Scientist: The target is the SAND domain of human Deformed epidermal autoregulatory factor 1 homolog: NWDPSVYDSELPVRCRNISGTLYKNRLGSGGRGRCIKQGENWYSPTEFEAMAGRASSKDWKRSIRYAGRPLQCLIQDGILN

The starting design is an antibody Fv, numbered sequentially along each chain: VH: QVQLQESGPGLVKPSETLSLTCTVSGFSVSSYAWHWVRQAPGKGLEWLGVIYKNGRTLYNTPFTSRLTISVDTSKNQFSLKLSSVTAADTAVYYCARRYLHALDHWGQGTLVTVSS VL: EIVLTQSPDFQSVTPKEKVTITCRASQSVNHSLHWYQQKPDQSPKLLIKHANVLESGIPSRFSGSGSGTDFTLTINSLEAEDAATYYCQQYSGGRITFGQGTKLEIK

Here is the predicted structure of the unmutated complex.
């Protein structure tokens, strides 16, 4: 059900009104690593979530989206760690 | 420096096959998805199709029976063939790279005229 | 197929004015809506990606907004060099469509 662009090494992601670029090779287990580029800076998933005003959710997998779908979907389908 | 350059015949007869090549420099053609877009004189942009990194293609619905997009990794090129052309296929043809869902690099475009 | 409808088709404006161009999608494209500038006899140039992210090297007088189905390109304090046709583009399901274009002329 995913279009082929989901398998690119870099994905456009969004949390609320903030857009970033997820670099798959920088995403470690449990969301470790500053893998999301926004502007000139790099953020971990939780830092990106917090920048978008969702720090209290503590669930970046549901808050950060690719093409309108939570990153959790990509993780469950084996596309992300 | 990334450059894309379209090449091919500028004149094609009706019912024949339009064939164009895009030569890519600055990137490996196997590293990205590549698109063809055309623009009839005085008209807007029309997406034709894409070839993905894995070699799969997807064509805009009106063109599925006539369009072939392919890649030649040894020449770092990708190409377009559009069969059974008519005057309606007269347009400037652009090749482009897709990155993060947008077309961030475009060739200069090449005019192809379909005329007897 | 997702249809993108731009408004207006044509606008003639005086330099330094603010210009707003809209793009409406027939169904949600989330934030995968991108804007291009095409000057006469040139290829399109990416201006705005993901609705509101300015492409590197593009002047800050350009900005974008919107999500879902309704999107806006804004040009603050137009310059003569901004005379061009502007297109929106969506990416969904591996497919691309473009709006019909908005031509700006500047006096």

How does it sit on the target?

Colleague: All structures and outcomes here are computed rather than measured, so real binding may differ. In CDR-H3, heavy Leu100 lies across target strand residues Glu10, Leu11, Pro12 and Thr21. Beside it, heavy Arg98 pairs with target Asp8, heavy Tyr99 meets target Glu10, and heavy His101 rests on target Pro12 and Tyr66. Heavy Tyr52 and light Tyr91 cover the target's Asp3 to Ser5 stretch, while light His31 and His50 meet target Arg14.

Scientist: What does light V53T do? That CDR-L2 valine just grazes target Ser19.

Colleague: Computed binding stays about level, and the starting design remains the parent sequence. Threonine is similar in size and grazes the same serine, so its hydroxyl apparently adds little. Hydrogen bonds from light His50 to target Arg14 and light Tyr91 to target Asp3 disappear without evident cost.

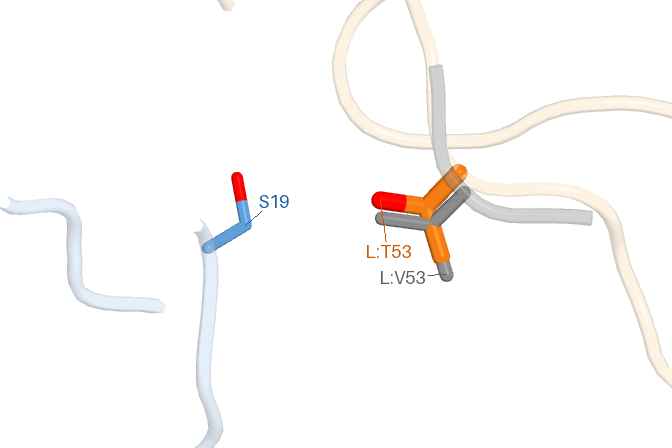
Light V53T beside target Ser19, with the old side chain gray, the new one orange and the target blue. Throughout, dashed lines are the polar contacts of just the one model drawn; the text counts only contacts that most of the models share.

Scientist: What about heavy R98T and L100Y with light G93N? Heavy Arg98 forms a salt bridge with target Asp8, heavy Leu100 covers the strand patch, and light Gly93 in CDR-L3 brushes target Asp3.

Colleague: This mutant is predicted to bind far more weakly and is dropped. It has no reliable placement, so its contacts are uncertain. Tyrosine may be too bulky for the leucine's site, but no replacement can be blamed individually.

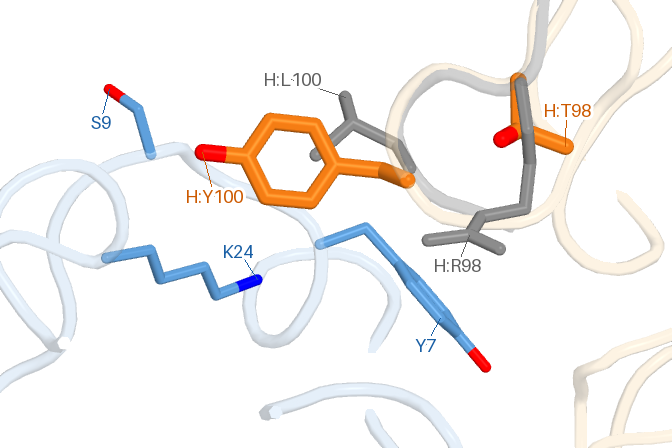
Heavy L100Y and R98T, with the parent overlaid on the mutant's pose, near target Tyr7, Ser9 and Lys24.

Scientist: Heavy Tyr99 leans on target Glu10 and hydrogen bonds to it. How does Y99R fare?

Colleague: The modelled interaction is about as strong as before, so tyrosine stays. Arginine still lies against target Glu10, forms a salt bridge with it and hydrogen bonds to target Tyr23, while light His50 loses its backbone bond to target Arg14. The cost of stripping water from the charges may offset the gains.

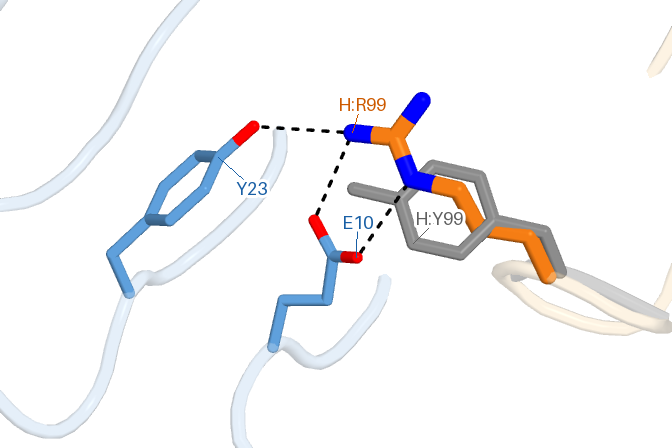
Heavy Y99R with target Glu10 and Tyr23.

Scientist: In CDR-L1, light Asn30 hydrogen bonds to the backbone of target Ala67. What happens with N30Y?

Colleague: The modelled interface improves slightly, and this mutant becomes the parent sequence. The ring settles against target Ala67 and Gly68 in place of that bond. Such small residues leave the loop backbone accessible, which probably suits a flat side chain.

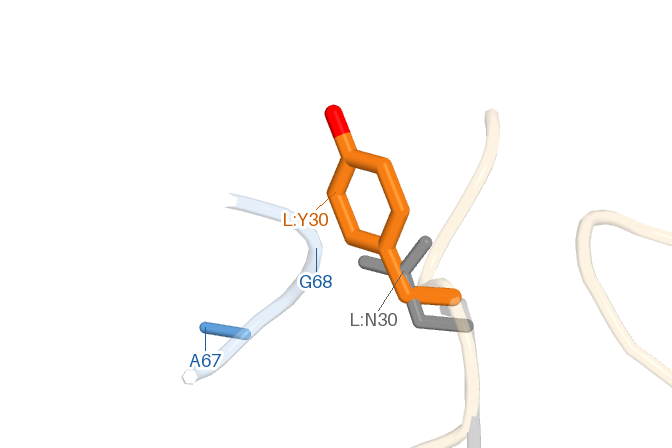
Light N30Y with target Ala67 and Gly68.

Scientist: And light Y30D, replacing that ring on target Ala67 and Gly68?

Colleague: Computed binding goes down a little, so the parent sequence keeps tyrosine. Aspartate forms a salt bridge with target Arg14, touches target Gly68 and bonds to its backbone. Heavy Lys53 also gains a salt bridge with target Asp8, while light His50 loses its bond to target Arg14. The new polar contacts seem not quite to repay the losses.

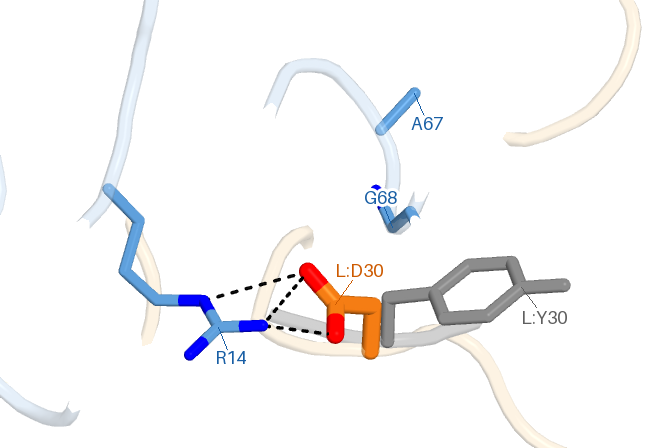
Light Y30D with target Arg14, Ala67 and Gly68.

Scientist: Take heavy R56W with light H50Y and N52H. Heavy Arg56 in CDR-H2 rests on target Pro4. In CDR-L2, light His50 touches target Pro12 and bonds through its backbone to target Arg14, while light Asn52 hydrogen bonds to that arginine and the backbone of target Asn17.

Colleague: The modelled interface deteriorates sharply, and the parent sequence stands. No dependable arrangement of the complex emerges. Each replacement brings a bulkier group, so crowding is plausible, though its location is unclear.

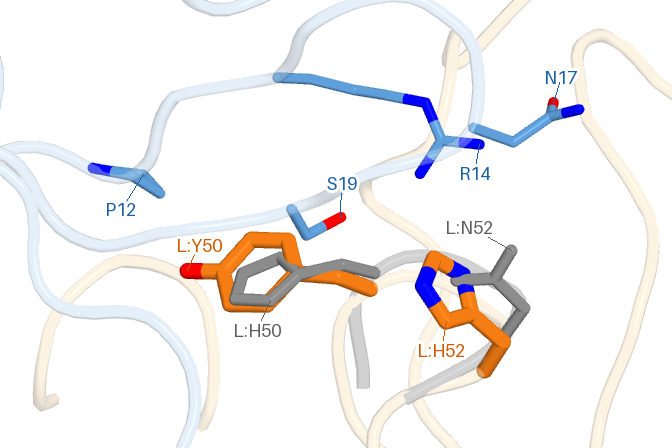
Light H50Y and N52H with target Pro12, Arg14, Asn17 and Ser19.

Scientist: How do light Y30D, H31Y and N52D do together? Light Tyr30 covers target Ala67 and Gly68, light His31 touches and hydrogen bonds to target Arg14, and light Asn52 bonds to target Arg14 and Asn17.

Colleague: The mutant is slightly superior by the score and becomes the parent sequence. Light Asp30 bonds to the backbone of target Gly68, light Tyr31 lies against target Arg14, and light Asp52 forms a salt bridge with that arginine. An aromatic face and a carboxylate plausibly complement its flat, positive end, but the gain belongs to the whole set.

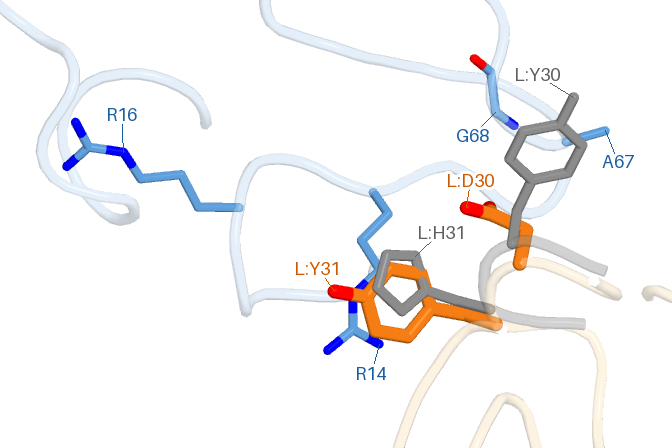
Light Y30D and H31Y with target Arg14, Arg16, Ala67 and Gly68.

Scientist: Suppose heavy Y99R comes with light D30N and Y31K. The outgoing residues contact target Glu10, Gly68 and Arg14, respectively.

Colleague: Computed binding goes down steeply, and none of these is kept. Heavy Arg99 again engages target Glu10 and Tyr23, light Asn30 only skims target Ala67 and Gly68, and light Lys31 puts a positive charge against target Arg14. Heavy Tyr52 and Arg98 gain contact with target Ser5, while light His50 loses its bond to target Arg14 and light Tyr91 its packing against target Asp3. Charge repulsion is the likeliest cause, since heavy Y99R alone makes little difference in the starting design, but the lysine's effect is not isolated.

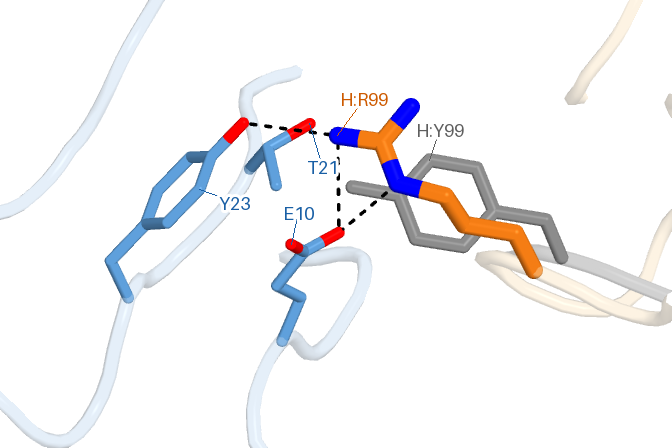
Heavy Y99R with target Glu10, Thr21 and Tyr23.

Scientist: What of heavy K53Q with light D30G and R95L? Heavy Lys53 in CDR-H2 brushes target Tyr7, Asp8 and Ser9, light Asp30 bonds to target Gly68, and light Arg95 in CDR-L3 has no consistent target partner.

Colleague: Predicted binding hardly moves, leaving the parent sequence in place. Heavy Gln53 hydrogen bonds to target Asp8, and neither new light residue holds a contact. Heavy Arg98 meets target Ser5 and the light Gly94 backbone bonds to target Asp3, while light His50 loses its bond to target Arg14. These positions may be peripheral, or their effects may cancel.

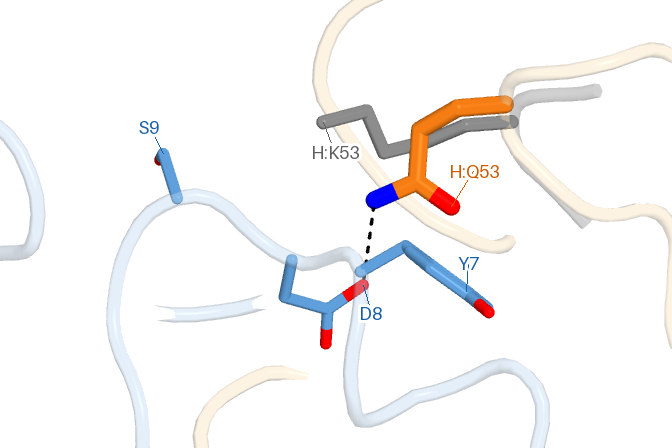
Heavy K53Q with target Tyr7, Asp8 and Ser9.

Scientist: Heavy R98Q replaces the arginine paired with target Asp8. What follows?

Colleague: This mutant is predicted to bind more tightly and is the new parent sequence. Glutamine gives up the salt bridge and hydrogen bonds to target Ser5, against which light Tyr91 no longer packs. A shorter, neutral amide may fit better beside the target's helix, though the contacts alone do not explain the gain.

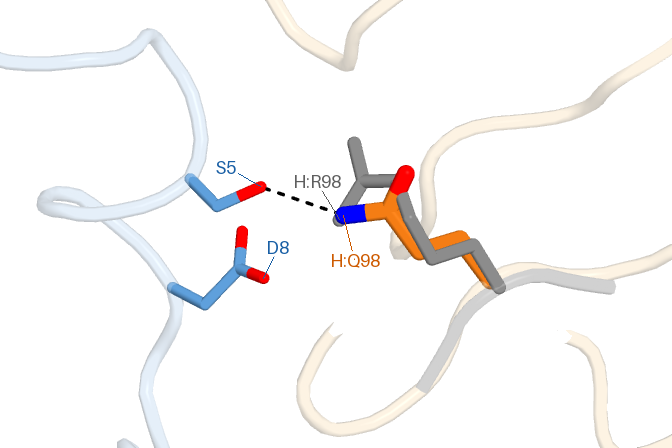
Heavy R98Q with target Ser5 and Asp8.

Scientist: With that glutamine next door, what does heavy Y99R do? The tyrosine still touches and bonds to target Glu10.

Colleague: By the score it is roughly a tie, so tyrosine remains. Arginine makes its salt bridge with target Glu10 and its bond to target Tyr23, and the light Gly94 backbone reaches target Asp3. However, heavy Arg56 leaves target Pro4 and light His50 loses its bond to target Arg14, which suggests an even trade.

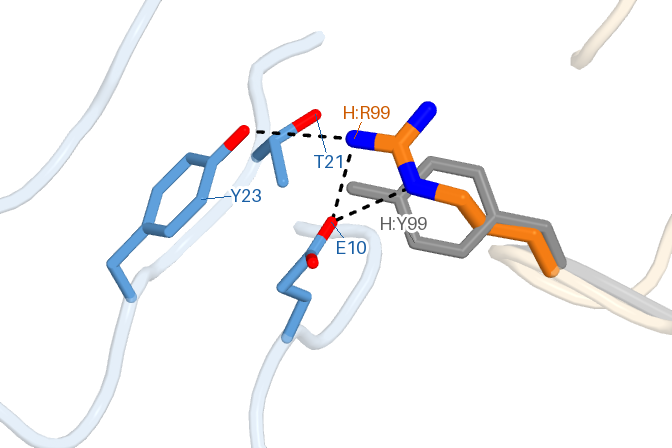
Heavy Y99R beside target Glu10, Thr21 and Tyr23.

Scientist: Light Tyr91 in CDR-L3 hydrogen bonds to target Asp3 and Ser5 and rests against the aspartate. How about Y91K?

Colleague: The modelled interaction gets neither clearly stronger nor weaker, and the parent sequence is retained. Lysine forms a salt bridge with target Asp3, which heavy Tyr52 now also touches and bonds to. Heavy Lys53 bonds to the backbone of target Tyr7, while heavy Arg56 leaves target Pro4. Charge pairing and these shifts apparently substitute for the tyrosine.

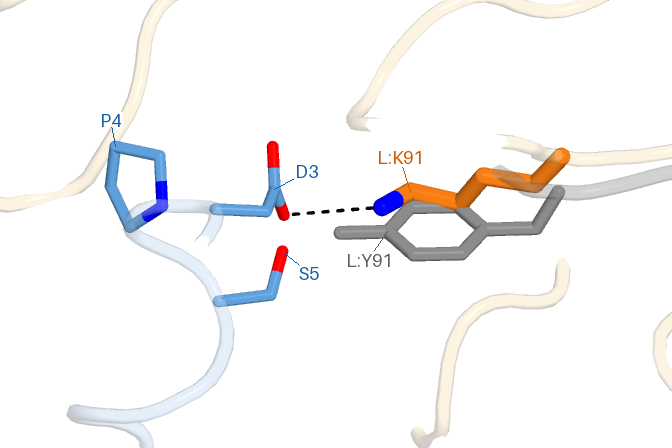
Light Y91K with target Asp3, Pro4 and Ser5.

Scientist: And light Y31W, where the tyrosine lies against target Arg14?

Colleague: Computed binding is essentially unchanged, so the replacement is not carried forward. Tryptophan keeps that contact and extends to target Arg65 and Gly68. The smaller ring may already supply most of the useful packing.

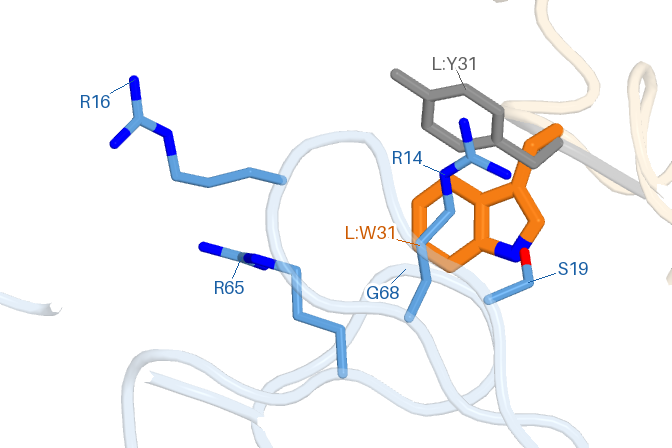
Light Y31W with target Arg14, Arg16, Ser19, Arg65 and Gly68.

Scientist: Light His50 sits on target Pro12, with its backbone bonded to target Arg14. What comes of H50L?

Colleague: The mutant is predicted to bind about equally well, and histidine stays. Leucine preserves both contacts and reaches target Ser19. Light Tyr31 gains a bond to the backbone of target Arg16, while heavy Leu100 loses touch with target Glu10. A backbone bond needs no particular side chain, and leucine probably covers the proline just as well.

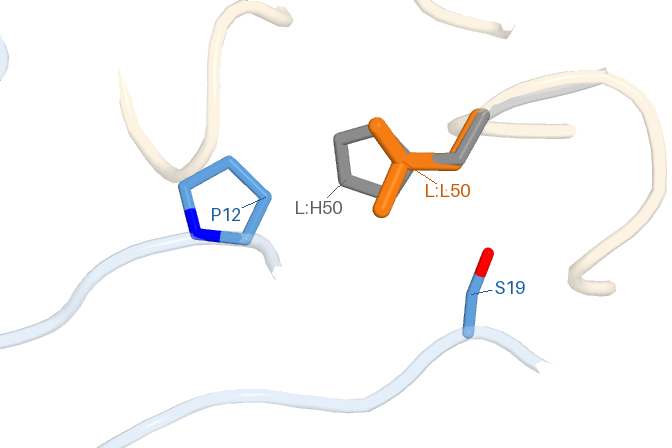
Light H50L with target Pro12 and Ser19.

Scientist: How does light V53T behave in this parent sequence, where valine still skims target Ser19?

Colleague: The modelled interface holds steady, and valine is retained. Threonine makes the same glancing contact, probably too marginal for its polarity to matter.

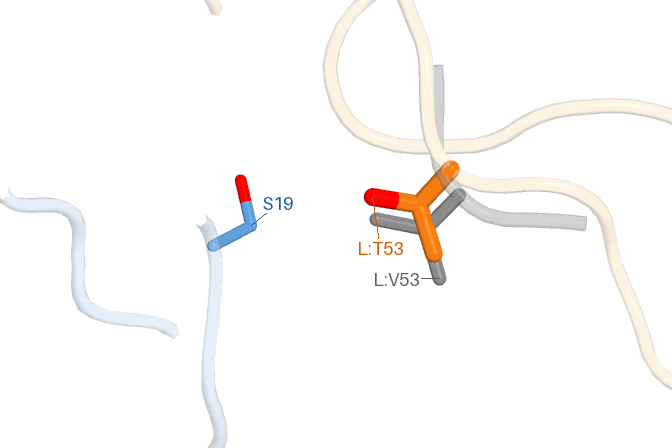
Light V53T with target Ser19.

Scientist: Which design is best overall?

Colleague: It carries heavy R98Q and light N30D, H31Y and N52D. Its interface is confidently modelled, and it is predicted to bind far more tightly than the start. Its sequence is: VH: QVQLQESGPGLVKPSETLSLTCTVSGFSVSSYAWHWVRQAPGKGLEWLGVIYKNGRTLYNTPFTSRLTISVDTSKNQFSLKLSSVTAADTAVYYCARQYLHALDHWGQGTLVTVSS VL: EIVLTQSPDFQSVTPKEKVTITCRASQSVDYSLHWYQQKPDQSPKLLIKHADVLESGIPSRFSGSGSGTDFTLTINSLEAEDAATYYCQQYSGGRITFGQGTKLEIK

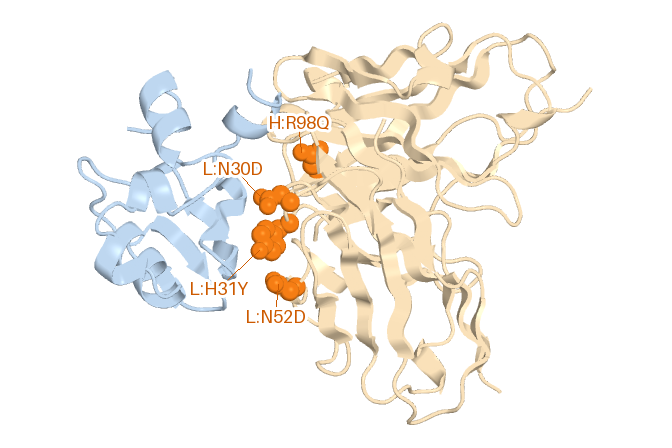
The whole final complex, with the target pale blue, the binder pale orange and the side chains that differ from the start as orange spheres.

Scientist: So what does this target want from a binder?

Colleague: The predictions favor a CDR-H3 that covers the target's strands, with heavy Leu100 on the patch around target Pro12 and heavy His101 against target Tyr66, although neither is varied alone. At heavy 98 they prefer a neutral glutamine bonded to target Ser5 over an arginine paired with target Asp8. Around target Arg14, they favor an aromatic ring at light 31 combined with aspartate at light 52 and the backbone of light 50.

There is latitude elsewhere: tyrosine or arginine at heavy 99 for target Glu10, tyrosine or lysine at light 91 for target Asp3, and histidine or leucine at light 50 for target Pro12. An added salt bridge does not by itself raise computed binding. The predictions disfavor combinations that put a positive charge beside target Arg14, a tyrosine at heavy 100 with threonine at heavy 98, or bulkier rings at heavy 56 and light 50 and 52 together.